Mutating an antibody Fv against ribonuclease VapC

The target was ribonuclease VapC: MIVLDAGVLIAHLAVEDVHRDAAFEILDTEDDLLIHPLTLAEALVHPARVGTEREDLARIDSLGLLRREESVDEPVRIARLRAASSMKLPDCAVLATAESFGATLATFDRRLADVARSRGVEVVGV

The starting Fv, numbered sequentially along each chain, was: VH: QVQLVQSGAEVKKPGASVKVSCKASGYIVIGGFRSWVRQAPGQGIEWMGWINMSSGETNYAQKVQGRVTMTTDRSTSTAYMDLRSLRSDDTAVYYCARGRGFYYGGISYFTNMGVWGQGTTVTVSS VL: DVVMTQSPLSLPVTLGQPASISCRSSQSLVTSNGIRLLNWFQQRPGQSPRRLIYKVSNRSSGVPDRFSGSGSGTDFTLKISRVEAEDVGFYYCMQLIQEPFTFGGGTKVEIK

A model of the two together, with the target as the first chain:
Amino acid sequence: MIVLDAGVLIAHLAVEDVHRDAAFEILDTEDDLLIHPLTLAEALVHPARVGTEREDLARIDSLGLLRREESVDEPVRIARLRAASSMKLPDCAVLATAESFGATLATFDRRLADVARSRGVEVVGV
Amino acid sequence: QVQLVQSGAEVKKPGASVKVSCKASGYIVIGGFRSWVRQAPGQGIEWMGWINMSSGETNYAQKVQGRVTMTTDRSTSTAYMDLRSLRSDDTAVYYCARGRGFYYGGISYFTNMGVWGQGTTVTVSS
Amino acid sequence: DVVMTQSPLSLPVTLGQPASISCRSSQSLVTSNGIRLLNWFQQRPGQSPRRLIYKVSNRSSGVPDRFSGSGSGTDFTLKISRVEAEDVGFYYCMQLIQEPFTFGGGTKVEIK
Repeated sequence: MIVLDAGVLIAHLAVEDVHRDAAFEILDTEDDLLIHPLTLAEALVHPARVGTEREDLARIDSLGLLRREESVDEPVRIARLRAASSMKLPDCAVLATAESFGATLATFDRRLADVARSRGVEVVGV
Repeated sequence: QVQLVQSGAEVKKPGASVKVSCKASGYIVIGGFRSWVRQAPGQGIEWMGWINMSSGETNYAQKVQGRVTMTTDRSTSTAYMDLRSLRSDDTAVYYCARGRGFYYGGISYFTNMGVWGQGTTVTVSS
Repeated sequence: DVVMTQSPLSLPVTLGQPASISCRSSQSLVTSNGIRLLNWFQQRPGQSPRRLIYKVSNRSSGVPDRFSGSGSGTDFTLKISRVEAEDVGFYYCMQLIQEPFTFGGGTKVEIK
């Protein structure tokens, strides 16, 4: 099981991105791909600014990503990560999800990767 | 792990209809495709079509077009296959399988039939 | 429609010996950006199909390394390096380049 950060989806949608081929390799897997709703929203911010959010959402939806219903404890877990670090809330949500499921985290962000590894989370992408 | 759970076995008379369900368990699958195939006793595997779980768009094999309707309930990650005007040669095990679409290099393609339902035996006899 | 031709139709093998199954397509299974859309499936007696290999040569999770796939744009091979008793069943190739998606006719693997 792999939890995606927004950077992986952003690279997938881009025509030109240094991480395009790496994002494809991560996404073209047998492993189940898990996404937090906040991560999906983050990946669509730029599309929304330029008016392509519906088209880009359809491309993301084609991947057949997994979502679980939010747990009662998730807000507290995210808040604790935010309080203990300089990470933005979307990154905290991704990391909390990876910890909750014992999943591998996929990211191209070195800072997120370093925090995840220090907490015992396996990382791909960097 | 995602599992696909299908509805139970059915016995039908010629001219009747059958509706088979296919539910993803444990998670909500956001988008992707659900493919349907069938296997007559002692025969090979025949693809019937797919449904896009996000858009509801369908693509049916010509041999069943006009008699099949595929639908989705996105809130439950459930796909349905309704086959009408049943004939004795529609006797088969009906399987659903998870499909995923990828966008890469400006091209969309369908891959990944890695998760299959347990099958639904449909018997059509007078 | 893309025609998928499997051979042999029946493959009796001795335990511990290699087995090889061929699949040929009536047209190229390669996308314009180089993706090869050929899968292999195993169906044990009384079970649903299980994907063994995707995109010609990638093993699915939990598939033993005695299974391998190879091929060109139209000619593909599934190999079992050492057949075990659990490998009895039917094997199917499937193309995903063009709808309708089509399967090979199947190969029955059985122990001599």

Every structure and every effect on binding here was a computational prediction, not a measurement.

1. The first mutation was heavy Arg100Trp in CDR-H3. The arginine had hydrogen-bonded to the target backbone at Leu27, Thr29 and Leu63, and rested against Leu63. When tryptophan was introduced into the parent, meaning the best design so far, predicted binding declined. It kept the Leu63 contact but none of the hydrogen bonds, suggesting that bulk could not replace arginine's ability to reach backbone oxygens.

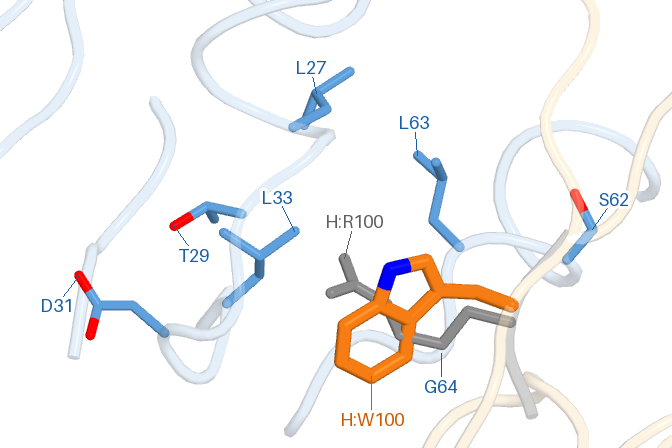
Heavy Arg100Trp, with the old side chain gray, the new one orange, and target residues including Leu27, Thr29 and Leu63 blue. Each close-up shows one of several predicted models, with close polar atoms joined by dashes; some don't hold up in repeat predictions, and the text doesn't count them.

2. The next mutant combined heavy Tyr27His and Gly32Asn in CDR-H1 with light Ser60Thr in CDR-L2. The tyrosine had lain against target Met1, Leu34, Leu66 and Arg68, the glycine had bonded to the backbone of target Asp61, and the serine to target Glu30. The computed effect was unfavorable for binding. The pose shifted, histidine found no steady partner, and CDR-H1 lost backbone hydrogen bonds to target Asp61, Leu65 and Arg67. Disturbing that loop probably hurt, though no single mutation could be blamed.

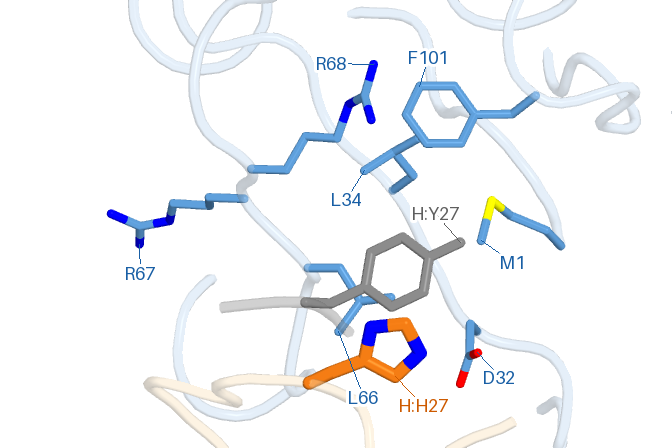
Heavy Tyr27His, with target Met1, Leu34, Leu66 and Arg68.

3. Heavy Arg100Leu again replaced the arginine that bonded to the backbone of target Leu27, Thr29 and Leu63. This mutant was predicted to bind worse than the parent. Leucine only grazed target Ser62, Leu63 and Gly64. With tryptophan, this suggested that the site needed arginine's polar tip more than a hydrophobic surface.

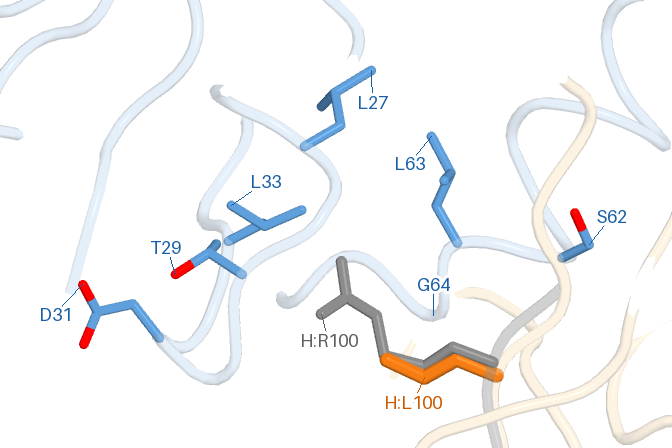
Heavy Arg100Leu, with target Ser62, Leu63 and Gly64.

4. Heavy Ile28Trp and Gly32Val in CDR-H1 came with heavy Gly101Asn in CDR-H3. The old residues had bonded backbone to backbone with target Arg67, Asp61 and Ser62, respectively. Together the mutations rendered the Fv a far weaker binder in the prediction. Asparagine retained its Ser62 bond, but the other two bonds disappeared, and heavy Ser54 let go of target Asp61. The larger CDR-H1 side chains may have prevented close backbone pairing.

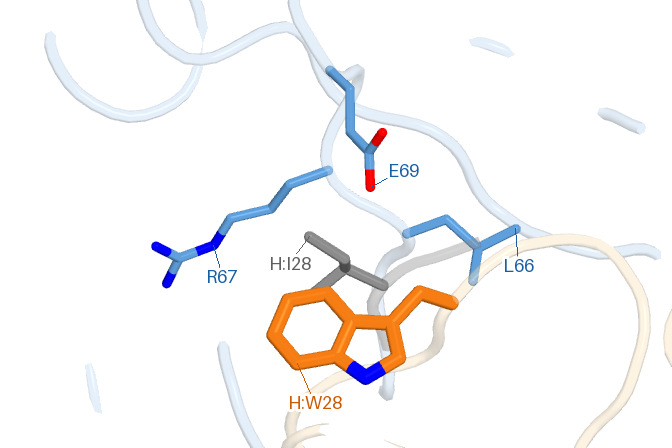
Heavy Ile28Trp, with target Leu66, Arg67 and Glu69.

5. Heavy Gly31Glu changed a CDR-H1 residue that had only brushed target Asp61 and Gly64. The Fv carrying it underperformed the parent in modelled binding. Glutamate formed a salt bridge with target Arg67 but sat near the like-charged Asp61, and the backbone bond to Arg67 passed from heavy Ile28 to heavy Val29. Repulsion and loop rearrangement plausibly outweighed the new bridge.

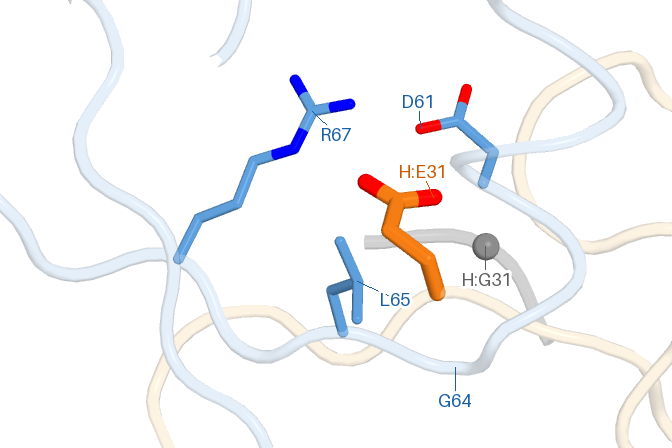
Heavy Gly31Glu, with target Asp61, Gly64, Leu65 and Arg67.

6. Heavy Gly32Lys altered only the glycine that paired with the backbone of target Asp61. The expected effect on affinity was severely detrimental. Lysine leaned on target Ser62, the Asp61 bond vanished, and heavy Ile28 lost its bond to target Arg67. A long side chain here apparently unsettled the surrounding loop.

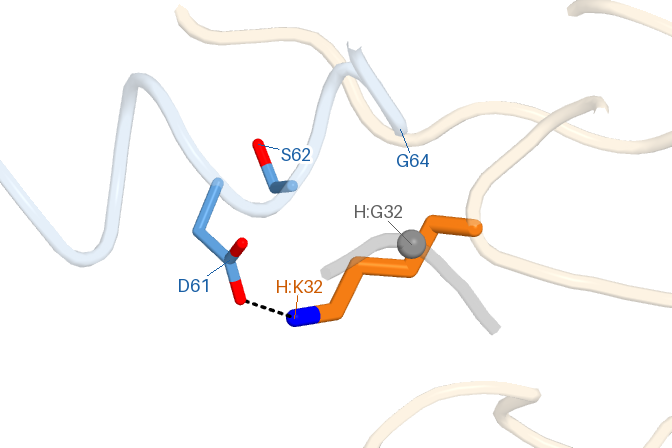
Heavy Gly32Lys, with target Asp61, Ser62 and Gly64.

7. Heavy Val29Leu, Ser54Asp and Tyr109Asn changed CDR-H1, CDR-H2 and CDR-H3, respectively. The valine had touched target Gly64 and Leu66, the serine had hydrogen-bonded to target Asp61, and the tyrosine had met target Phe24. When these mutations entered the parent, predicted binding fell sharply. The pose moved, leucine kept only Leu66, aspartate scarcely reached Asp61, and asparagine had no stable contact. Facing one acid with another and removing an aromatic ring could both have contributed.

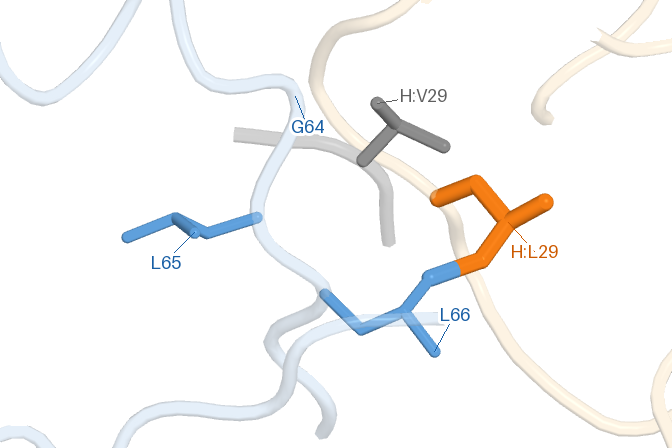
Heavy Val29Leu, with target Gly64, Leu65 and Leu66.

8. Heavy Gly32Ser put a small side chain where glycine had bonded to the backbone of target Asp61. The effect was computed to be unfavorable. Serine preserved that bond, but heavy Tyr27 lost target Leu34 and heavy Arg98 lost its bond to target Gly64. Since even serine carried a cost, though less than lysine, this position probably depended on glycine's small size or backbone freedom.

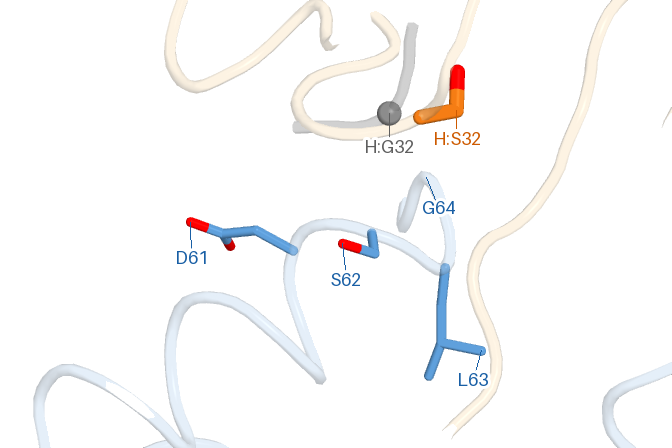
Heavy Gly32Ser, with target Asp61, Ser62, Leu63 and Gly64.

9. Heavy Tyr104Gln replaced a CDR-H3 ring that had rested on target Arg20 and Phe24 and hydrogen-bonded to Asp21. The mutant was predicted to bind about as well as the parent, which remained the starting design. Glutamine still touched Arg20 and Phe24 without bonding to Asp21, so neither the ring nor that bond seemed essential.

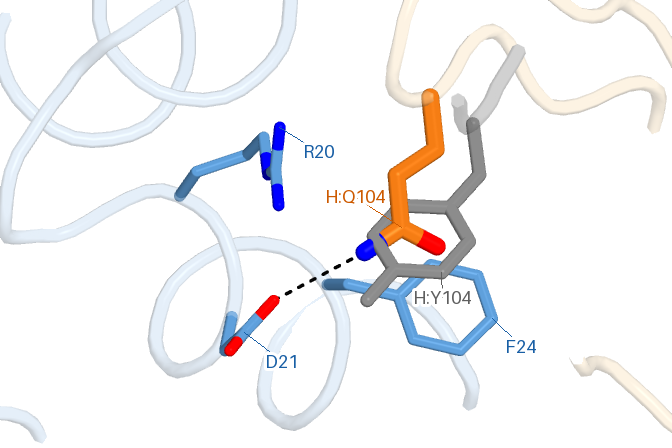
Heavy Tyr104Gln, with target Arg20, Asp21 and Phe24.

10. Heavy Tyr27Leu, Tyr104Phe and Tyr109Ser exchanged three tyrosines. The first had covered target Met1, Leu34, Leu66 and Arg68, the second Arg20, Asp21 and Phe24, and the third Phe24. The combination was expected to make the Fv much less potent at binding. Leucine held only Leu66, phenylalanine lacked the Asp21 bond, and serine lost Phe24. Given the tolerance of glutamine at heavy position 104, reduced packing at the other two positions was the likelier cause.

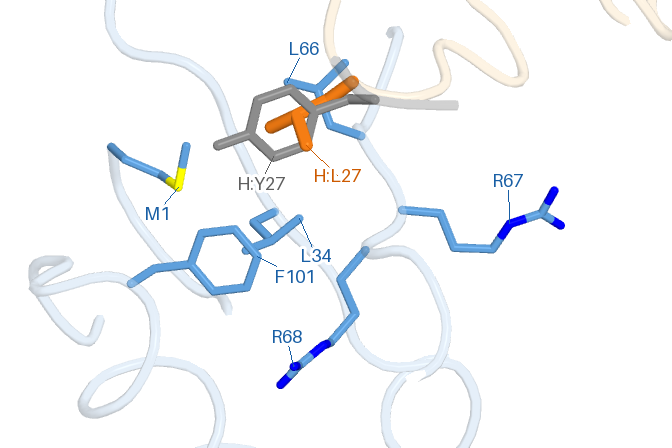
Heavy Tyr27Leu, with target Met1, Leu34, Leu66 and Arg68.

11. Heavy Tyr109Phe and Met113Gly in CDR-H3 were joined by light Asn58Lys in CDR-L2. Of the old residues, only the tyrosine had a steady contact, with target Phe24. The Fv carrying these mutations outperformed the parent in predicted binding and became the new parent. Phenylalanine kept Phe24, glycine had no steady contact, and lysine formed a salt bridge with target Glu25. Adding positive charge beside this acidic helix was a plausible explanation, but the mutations were never separated.

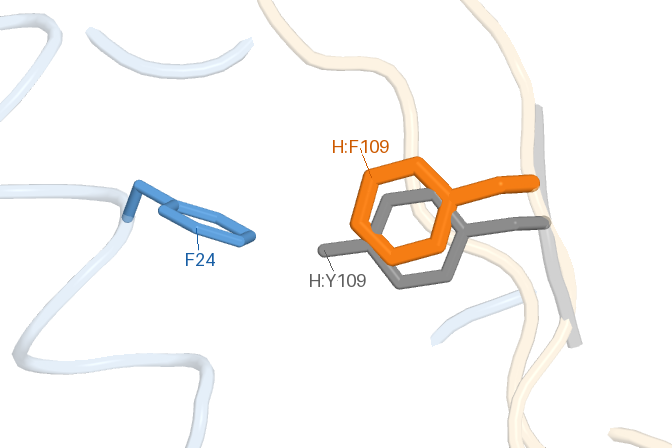
Heavy Tyr109Phe, with target Phe24.

12. Heavy Gly101Arg replaced the CDR-H3 glycine that paired with the backbone of target Ser62. The predicted effect on affinity was beneficial, and the mutation was carried forward. Arginine kept that pairing and added a hydrogen bond to Ser62 through its backbone, while neighboring heavy Arg100 gained a salt bridge with target Asp31. The new side chain made no salt bridge of its own to the target, so it may have helped by shaping the loop.

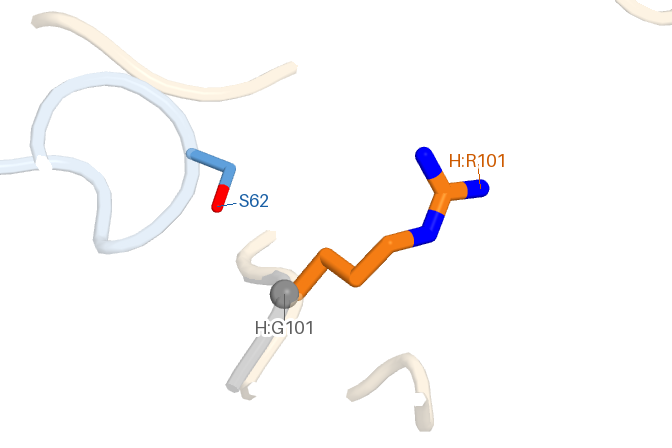
Heavy Gly101Arg, with target Ser62.

13. Heavy Arg101Ser was combined with light Ile35Trp in CDR-L1 and light Lys55Arg in CDR-L2. The old residues had, respectively, bonded to target Ser62, skimmed Phe24 and formed a salt bridge with Asp28. When these mutations were introduced, computed binding held steady, and the parent was retained. The Ser62 bonds and Asp28 bridge survived and tryptophan settled against Phe24, but heavy Tyr103 lost target Arg59. The mutations may have been individually neutral or have offset one another.

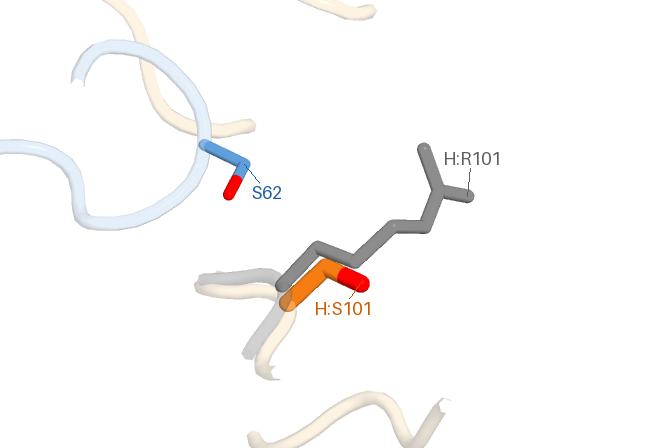
Heavy Arg101Ser, with target Ser62.

14. Heavy Phe102Leu changed a CDR-H3 residue nestled among target Phe24, Leu27, Asp28 and Leu63. The modelled effect was favorable for binding, making this mutant the parent. Leucine exchanged the Leu63 contact for target His12, while heavy Tyr103 gained a backbone hydrogen bond to His12 and packing against target His12 and Leu13. A smaller hydrophobic residue perhaps let the loop fit closer to that helix.

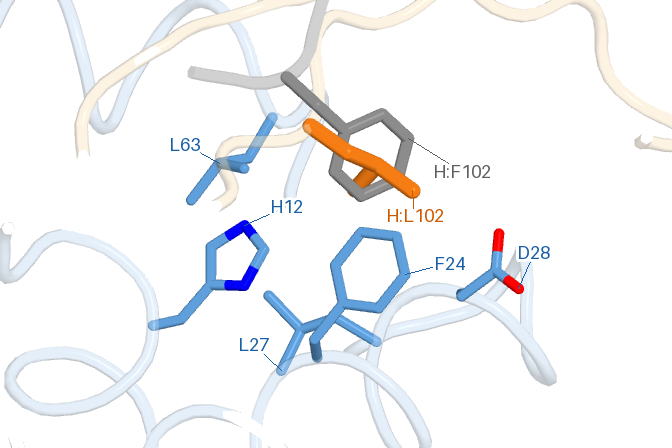
Heavy Phe102Leu, with target His12, Phe24, Leu27, Asp28 and Leu63.

15. Heavy Leu102Asn, Gly106Ile and Gly113Lys all lay in CDR-H3. The leucine had contacted target His12, Phe24, Leu27 and Asp28, while the first glycine had brushed target Ala14 and Val15 and the second Asp31. This mutant was predicted to bind far worse. Asparagine only grazed Asp28, the other new residues found no steady partners, and heavy Tyr103 lost its bond to target His12. Putting a polar residue in a largely hydrophobic site probably hurt, although the glycine replacements could also have mattered.

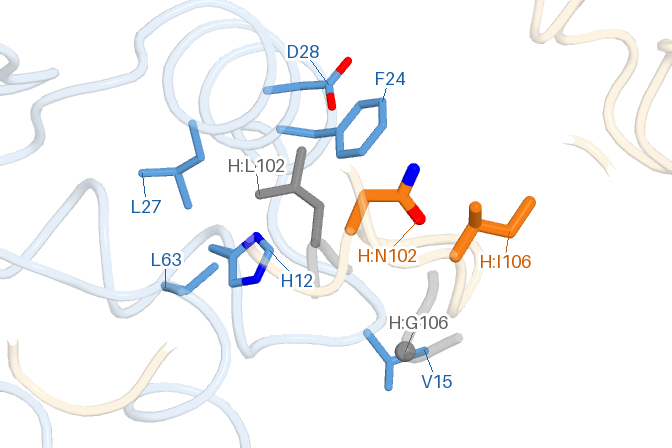
Heavy Leu102Asn and Gly106Ile, with target His12, Val15, Phe24, Leu27 and Asp28.

16. Heavy Gly105Glu changed a CDR-H3 glycine in slight contact with target Ala14, Val15 and Arg20. The mutation was predicted to leave the Fv a weaker binder than the parent. Glutamate barely reached Arg20 and formed no salt bridge, while heavy Leu102 and Tyr103 both lost target His12. Glycine may have permitted the loop shape that those contacts required.

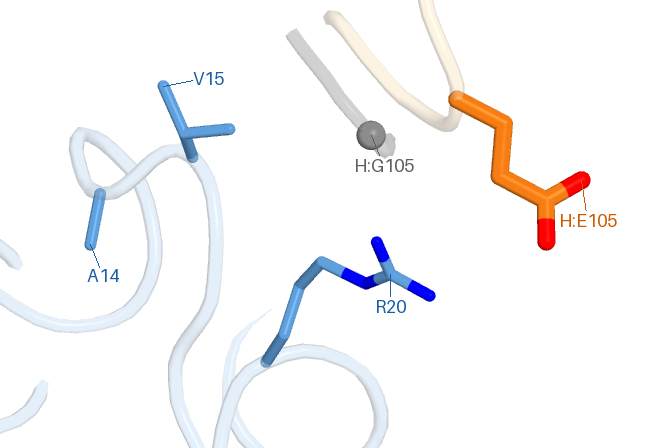
Heavy Gly105Glu, with target Ala14, Val15 and Arg20.

The best design overall was mutant 14, carrying heavy Gly101Arg, Phe102Leu, Tyr109Phe and Met113Gly with light Asn58Lys. It was predicted to bind far better than the starting Fv, and its sequence was: VH: QVQLVQSGAEVKKPGASVKVSCKASGYIVIGGFRSWVRQAPGQGIEWMGWINMSSGETNYAQKVQGRVTMTTDRSTSTAYMDLRSLRSDDTAVYYCARGRRLYYGGISFFTNGGVWGQGTTVTVSS VL: DVVMTQSPLSLPVTLGQPASISCRSSQSLVTSNGIRLLNWFQQRPGQSPRRLIYKVSKRSSGVPDRFSGSGSGTDFTLKISRVEAEDVGFYYCMQLIQEPFTFGGGTKVEIK

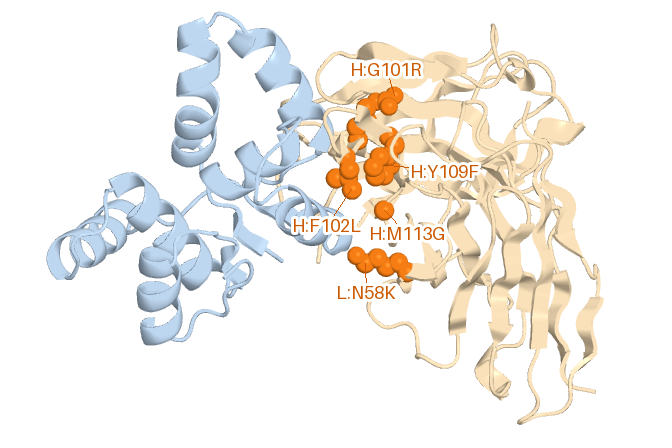
The final complex, with the target pale blue, the binder pale orange, and side chains that differ from the start as orange spheres.

Against VapC, the predictions favored a CDR-H1 that paired closely with the target backbone. Heavy Ile28, Ile30 and Gly32 supplied the bonds to target Arg67, Leu65 and Asp61, while the broad ring of heavy Tyr27 covered the patch around target Leu66. In CDR-H3 they favored arginine at heavy position 100 for hydrogen bonding, and leucine at 102 for hydrophobic packing beside Tyr103. Heavy position 101 bonded through its backbone and did better with arginine than glycine, while 104 accepted glutamine.

The favored design also kept an aromatic ring at heavy position 109 against target Phe24. It met the acidic target residues Glu25, Asp28, Asp31 and Asp32 with positive charges from light Lys55 and Lys58 and heavy Arg98 and Arg100. The predictions argued against replacing heavy Gly32, putting glutamate at heavy position 31 or 105, or making heavy position 100 hydrophobic. Less certainly, because the evidence came from combined mutations, they disfavored shrinking heavy Tyr27, placing an acid at heavy position 54, or putting small polar residues at heavy positions 102 and 109.